# Side-chain chemistry at the helical face of an ESAT-6-like protein

A helical surface that mixes greasy, aromatic and charged side chains poses a problem of matching: a partner must cover the nonpolar atoms without crowding them or stripping polar groups of water to no benefit. Here the surface belongs to an ESAT-6-like protein from Bacillota, and the partner is an 81-residue minibinder with two helices. Every structure and every statement about binding below comes from computational prediction, not measurement.

Target sequence: MALAYEMNTDMAFDTDALRQFGSKYGNIATDLRSMSEKLETCLKELKDNGWTTPAGTAFYKMVNTNWRDNIEKYADLLDTLREILQEAASQYDSLVENNIERTQI

Starting binder sequence: GSRLIELLEELIEELEEDKKQVQEYEEELREEAKEKKSGDDEEDERFDKKALALAKSMLALMEELEQVAKIVIEMLEAAEE

Here is the predicted structure of the unmutated complex.
Amino acid sequence: MALAYEMNTDMAFDTDALRQFGSKYGNIATDLRSMSEKLETCLKELKDNGWTTPAGTAFYKMVNTNWRDNIEKYADLLDTLREILQEAASQYDSLVENNIERTQI
Amino acid sequence: GSRLIELLEELIEELEEDKKQVQEYEEELREEAKEKKSGDDEEDERFDKKALALAKSMLALMEELEQVAKIVIEMLEAAEE
């Protein structure tokens, strides 16, 4: 009972936070995709012009072997999390409405 | 419910491992940029500086993502109780 009250209070306050974090996830997904494009363009220009350094070459290999696929996976996960957070906020609103309706019976 | 928490925990583990790897490359880029400051190759210094800035941006985004994932886990755990 006390835990359910605190959860309802937290969820009512956190409903706005859930929607804000959902929006933030979408923004981060956009930033990750933009960063992936920047990295690819910058490193390709440097490689095409013969500008390679040991640390830069290692960073380029890490980006090409792991991070290109991971960035897209992270961006897709963030879009999914935004959807889930928005759905959770809507389900919480419905749960509160159901509790009010049950009390009136 | 618990499937989402498992996905977020897996994401946090991947981010922690990836952050360590990027931090190692950031240190190598930083040390290499110091060597180039002796006026040897201006274009190599610009590349290292750009790569360093991108690595810092990657770390910042991964840290933000990890923190948000932890907060969402806390919210989901509270909702299950």

Each step makes one or more swaps in the working design, the best binder so far, and is judged against it. The starting binder has no reliably predicted position on the target.

## The second helix and its neighbours

The first step, V68A in the binder's second helix, is predicted to improve binding and is kept. The binder now takes up a defined position, with A68 resting on target Y25 and hydrogen-bonding to it through the backbone. A smaller side chain plausibly lets the helix approach more closely.

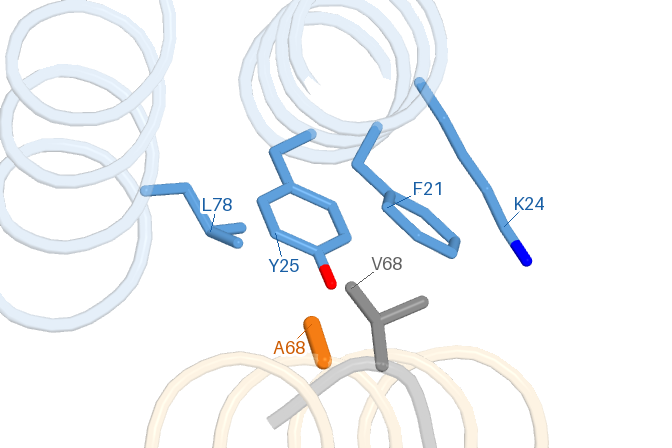
V68A beside target F21, K24, Y25 and L78, with the old side chain gray, the new one orange and target residues blue. These views use one predicted model apiece and draw its polar contacts as dashes; a bond that most other predictions lack is treated as absent in the text.

Together, Q21M, E28F and E64I are expected to reduce affinity sharply, and are discarded. Beforehand, binder Q21 lies against target M62, E28 grazes target A55, and E64 leans on target I28. With all three made hydrophobic, the model no longer places the binder reliably, so no single swap can be blamed.

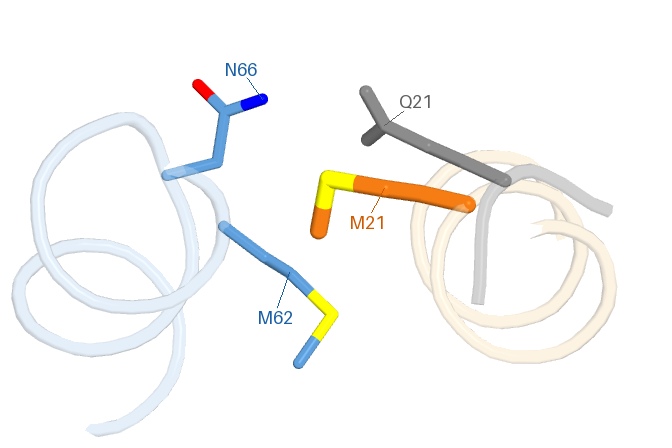
Q21M near target M62 and N66.

L65I is predicted to leave binding essentially unchanged, so leucine stays. The isoleucine keeps its predecessor's contacts with target Y74 and L78 and also reaches target L32. This hydrophobic patch seems to accept either isomer.

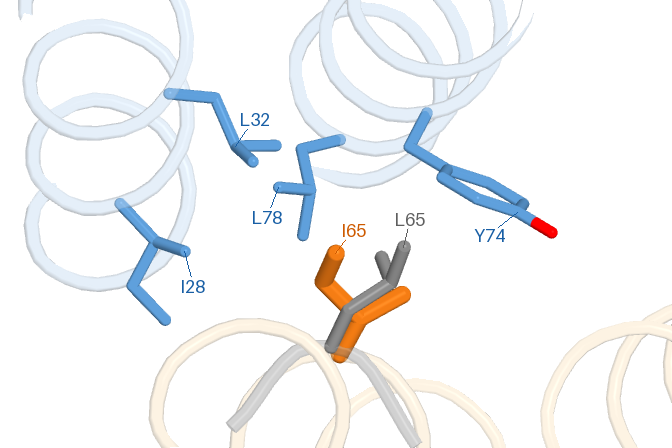
L65I among target I28, L32, Y74 and L78.

For L4I, D48H and M62L, the predicted effect is strongly negative, and none is retained. Binder L4 originally brushes target I84, D48 hydrogen-bonds to target T53, and M62 sits against target W67. Losing the aspartate's hydrogen bond could matter, but the variant has no dependable pose from which to judge.

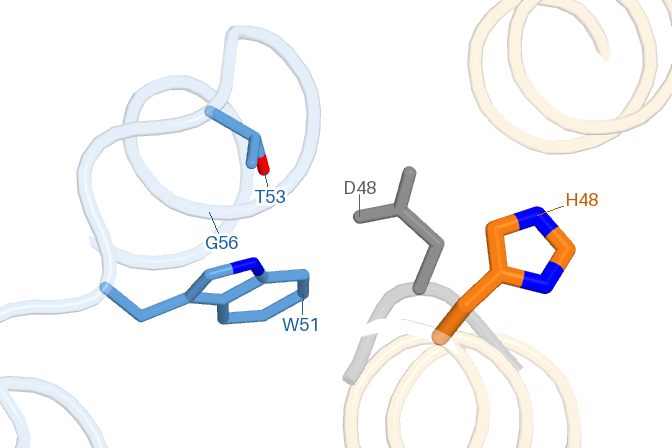
D48H near target W51, T53 and G56.

The combination of L15V, S57D, E64R and L65V is predicted to improve binding and becomes the working design. Binder R64 still lies along target I28 and adds a salt bridge to target D31, which the like-charged glutamate could not form. V15 keeps its hold on target Y74, D57 settles closer against target M35, and V65 trades target L78 for L32.

The binder also shifts as a whole, gaining a hydrogen bond from its Q21 to target N66 and losing one from its E32 to target T53. The charge reversal is an appealing explanation, but the credit belongs to the set.

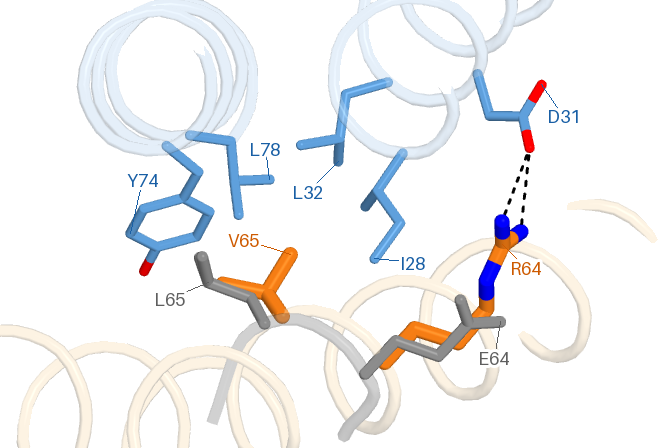
L65V and E64R facing target I28, D31, L32, Y74 and L78.

## Around the target's aromatic residues

Y25F, in the binder's first helix, is expected to enhance affinity and is carried forward. The ring stays against target A58, F59 and M62 while leaving target A55, and binder V22 now meets target M62. The tyrosine hydroxyl has no evident hydrogen-bond partner on the target, so removing it probably spares the cost of burying a polar group.

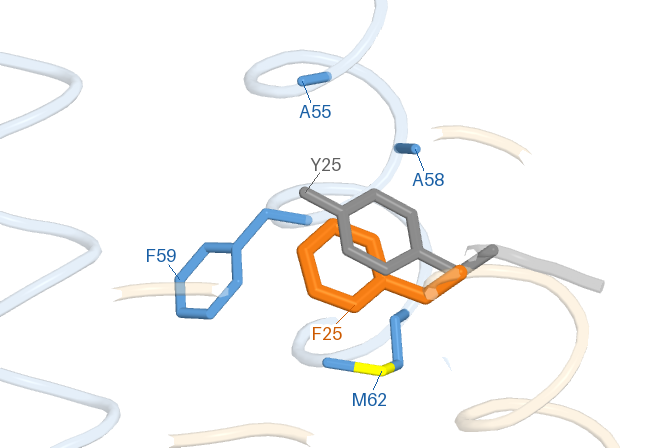
Y25F against target A55, A58, F59 and M62.

The predicted effect of I71E is positive, and it joins the working design. The binder's isoleucine offers only nonpolar contact with target F21, whereas glutamate forms a salt bridge with target K24 and a hydrogen bond with target Y25. These polar pairings appear to outweigh the losses, which include the backbone hydrogen bond of binder A68.

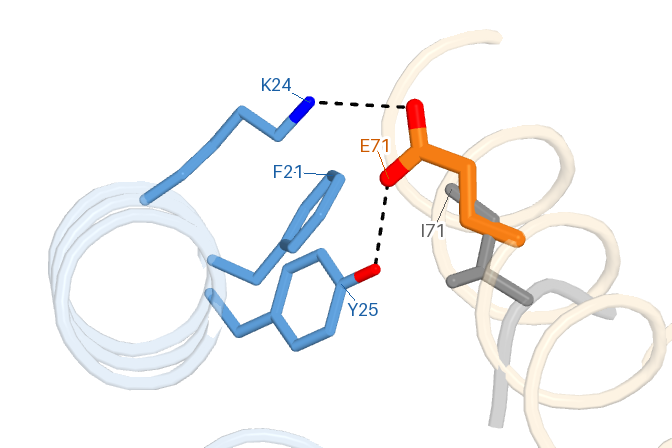
I71E beside target F21, K24 and Y25.

L61F is predicted to impair binding severely and is rejected. Both side chains touch target D31, L32 and M35, but with phenylalanine, binder L54 loses target M35 and binder A79 loses target M7. The rigid ring may be too bulky here, although the contacts alone hardly explain so large a drop.

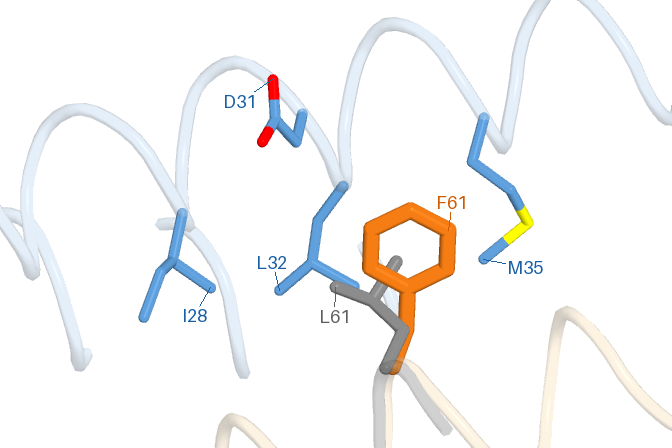
L61F facing target I28, D31, L32 and M35.

With Q21E, expected affinity is about the same, and glutamine remains. By this stage binder Q21 only skims target M62, N66 and W67, while glutamate hydrogen-bonds to the last two. Binder D18 meanwhile loses target W67 and binder V22 loses target M62, which may cancel the gain.

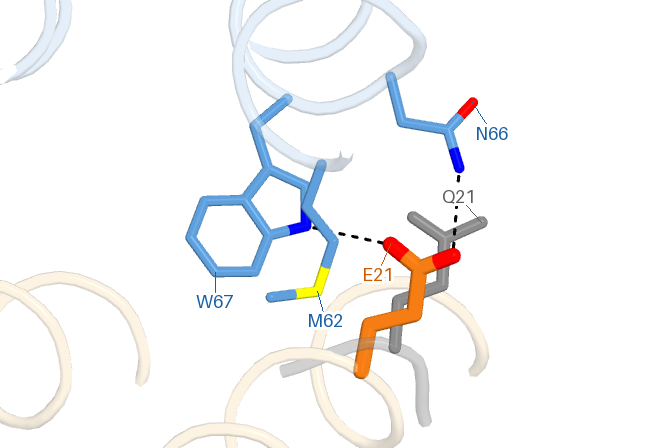
Q21E near target M62, N66 and W67.

Made together, L54S, A55S and M75I are predicted to impair binding and are set aside. Binder L54 spans target M35, K38, L39 and F59, of which serine keeps only F59. I75 retains target F21 but loses the methionine's contact with target M7, and binder position 55 has no lasting partner before or after. Thinner hydrophobic coverage is a possible cause, though its source cannot be singled out.

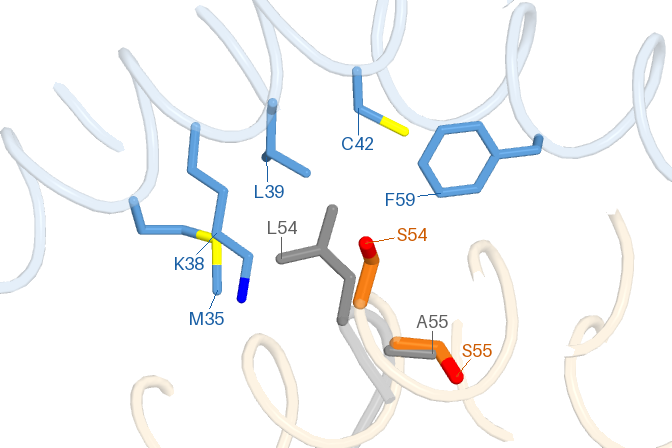
L54S and A55S near target M35, K38, L39, C42 and F59.

E71D has a negative predicted effect, so glutamate stays. Aspartate carries the same charge but only grazes target F21 and Y25, losing both the salt bridge to target K24 and the side-chain hydrogen bond to target Y25. The backbone bond of binder A68 returns without making up the difference. One methylene less evidently leaves the carboxylate short of its partners.

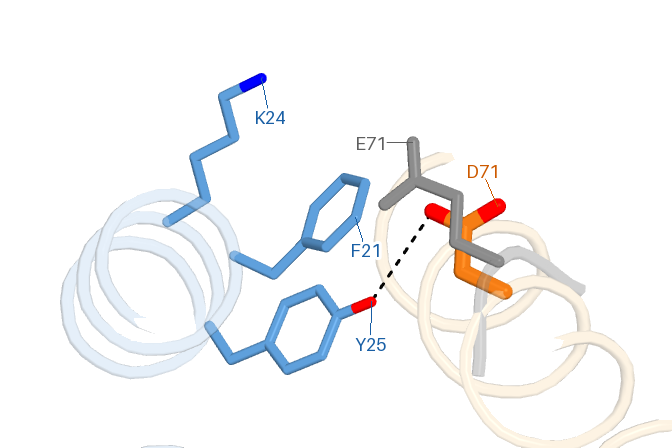
E71D beside target F21, K24 and Y25.

## The two ends of the interface

F47E, D48F, M62A and A68L together are expected to reduce affinity greatly and are dropped. Binder F47 covers target C42, L46, G56 and F59; glutamate gives these up and brings a like charge near target E45. F48 lacks even the aspartate's light touch on target A55, and A62 loses target W67 and Y74.

Binder L68 extends beyond target Y25 to F21, K24 and I28, but binder E71 loses its hydrogen bond to that tyrosine. Repulsion, lost packing and crowding could all contribute.

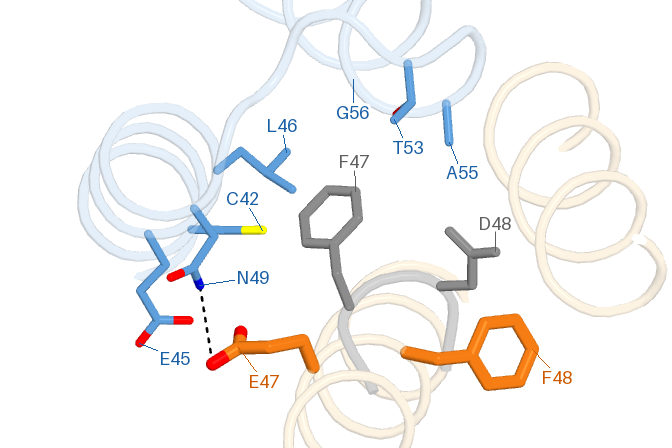
F47E and D48F near target C42, E45, L46, N49, T53, A55 and G56.

L76Y, near the binder's C-terminus, makes no appreciable difference to predicted binding and is not adopted. Leucine touches target L3, whereas tyrosine finds no stable partner, suggesting that this peripheral contact contributes little.

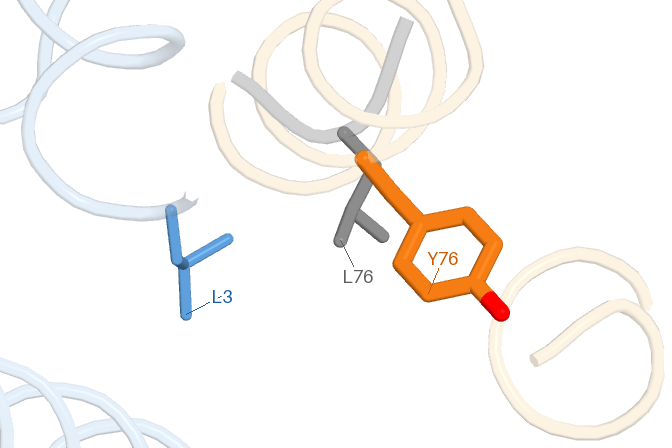
L76Y near target L3.

The set L29M, K50D, E71D and V72L is predicted to impair binding, leaving the working design as it is. Binder M29 keeps the leucine's contact with target A55, and L72 stays on target Y25 while exchanging target L81 for L85. D50 forfeits the lysine's salt bridge to target E45, and D71 touches target F21 without the glutamate's polar bonds. Since E71D is unfavorable alone, the other swaps need not be harmful.

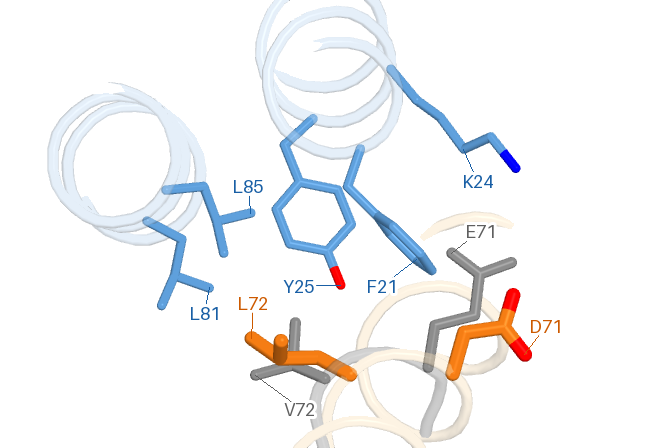
V72L and E71D among target F21, K24, Y25, L81 and L85.

For E43Q, R64V, A68I and E71D, the predicted effect is negative, and the set is discarded. Binder Q43 loses the glutamate's hydrogen bond to target N49, V64 keeps target I28 but cannot pair with target D31, and D71 holds no steady contact. I68 adds target L78 to its contact with target Y25, apparently too little to offset the missing polar bonds.

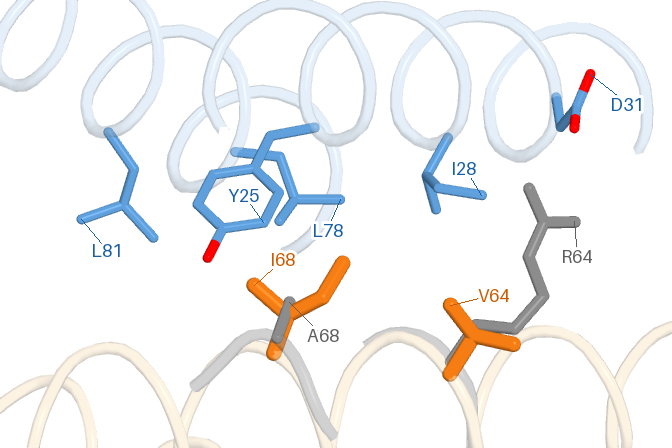
A68I and R64V facing target Y25, I28, D31, L78 and L81.

## The surface around target F59 and W67

V22T, F47I and L54S are jointly expected to enhance affinity and enter the working design. Binder T22 gives up the valine's contact with target M62 but stays on target W67, now with a hydrogen bond. I47 keeps target L46 and gains target A55, releasing target C42, G56 and F59. S54 leaves target M35, K38 and L39, keeps target F59 and gains target W67.

Binder F25 also reaches target W67, and binder A51 meets target F59, so smaller side chains may allow a closer fit here. L54S has now appeared in both a favorable and an unfavorable set, leaving its own contribution unresolved.

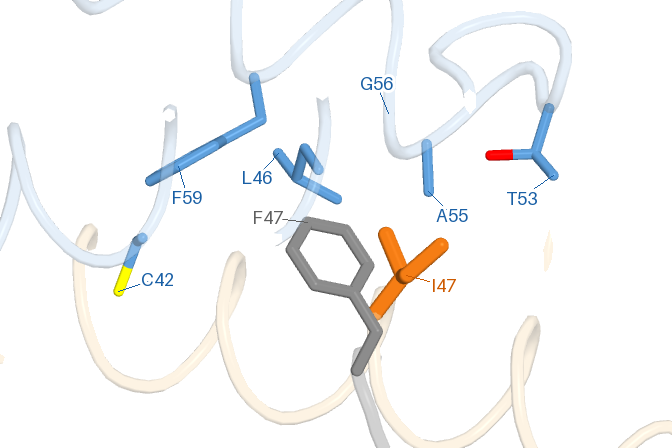
F47I near target C42, L46, T53, A55, G56 and F59.

M62L on its own is predicted to be neutral for binding, and methionine is retained. Binder M62 now only brushes target W67 and Y74, and leucine's firmer contact with Y74 brings no benefit. This hints that the earlier failure of a set containing M62L arose from its companions, although the background has since changed.

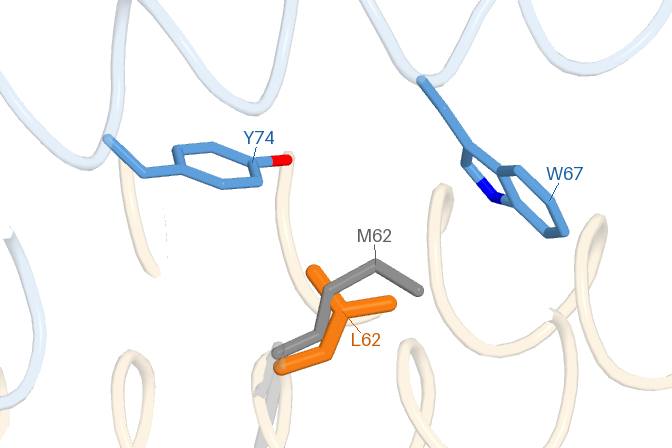
M62L beside target W67 and Y74.

## What the target asks of a binder

The best design overall is the one produced by V22T, F47I and L54S, which also carries V68A, L15V, S57D, E64R, L65V, Y25F and I71E. It is predicted to bind far better than the start, with a confidently modelled interface.

Final binder sequence: GSRLIELLEELIEEVEEDKKQTQEFEEELREEAKEKKSGDDEEDERIDKKALASAKDMLALMERVEQAAKEVIEMLEAAEE

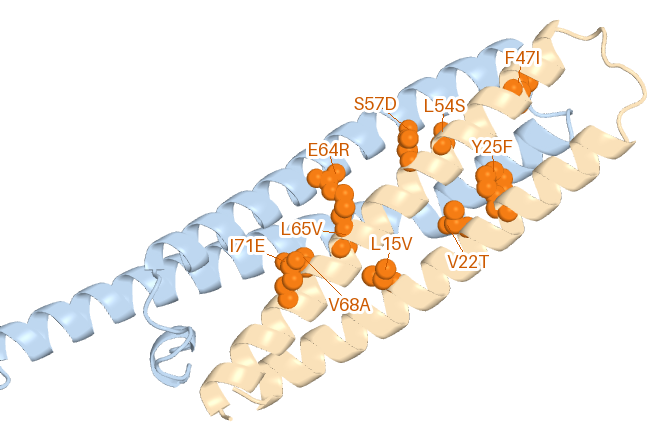
The final complex, with the target pale blue, the binder pale orange and side chains that differ from the start as orange spheres.

The predictions favor a hydrophobic core of carefully limited bulk. On the binder, this means phenylalanine at 25 against target A58, F59, M62 and W67, leucine at 61 against target L32 and M35, and alanine at 68 beside target Y25. Aliphatic residues at binder positions 11, 15 and 65 cover target Y74, while binder M58, V72 and M75 extend the nonpolar surface.

Around this core, the models favor complementary polar groups with enough reach. The clearest case is binder E71, paired with target K24 and Y25. Less directly supported are binder R64 opposite target D31, binder R46 and K50 near target E45, and binder E14 opposite target K73, along with hydrogen bonds from binder D18, T22 and E43 to target N70, W67 and N49, respectively.

The predictions argue against phenylalanine at binder position 61, aspartate at 71 and tyrosine at 25. More tentatively, because these swaps come only in groups, they disfavor acidic residues at binder positions 47 and 50, near target E45, and bulky ones at 68. Extra contacts alone do not reliably raise predicted affinity; size and charge have to fit the site.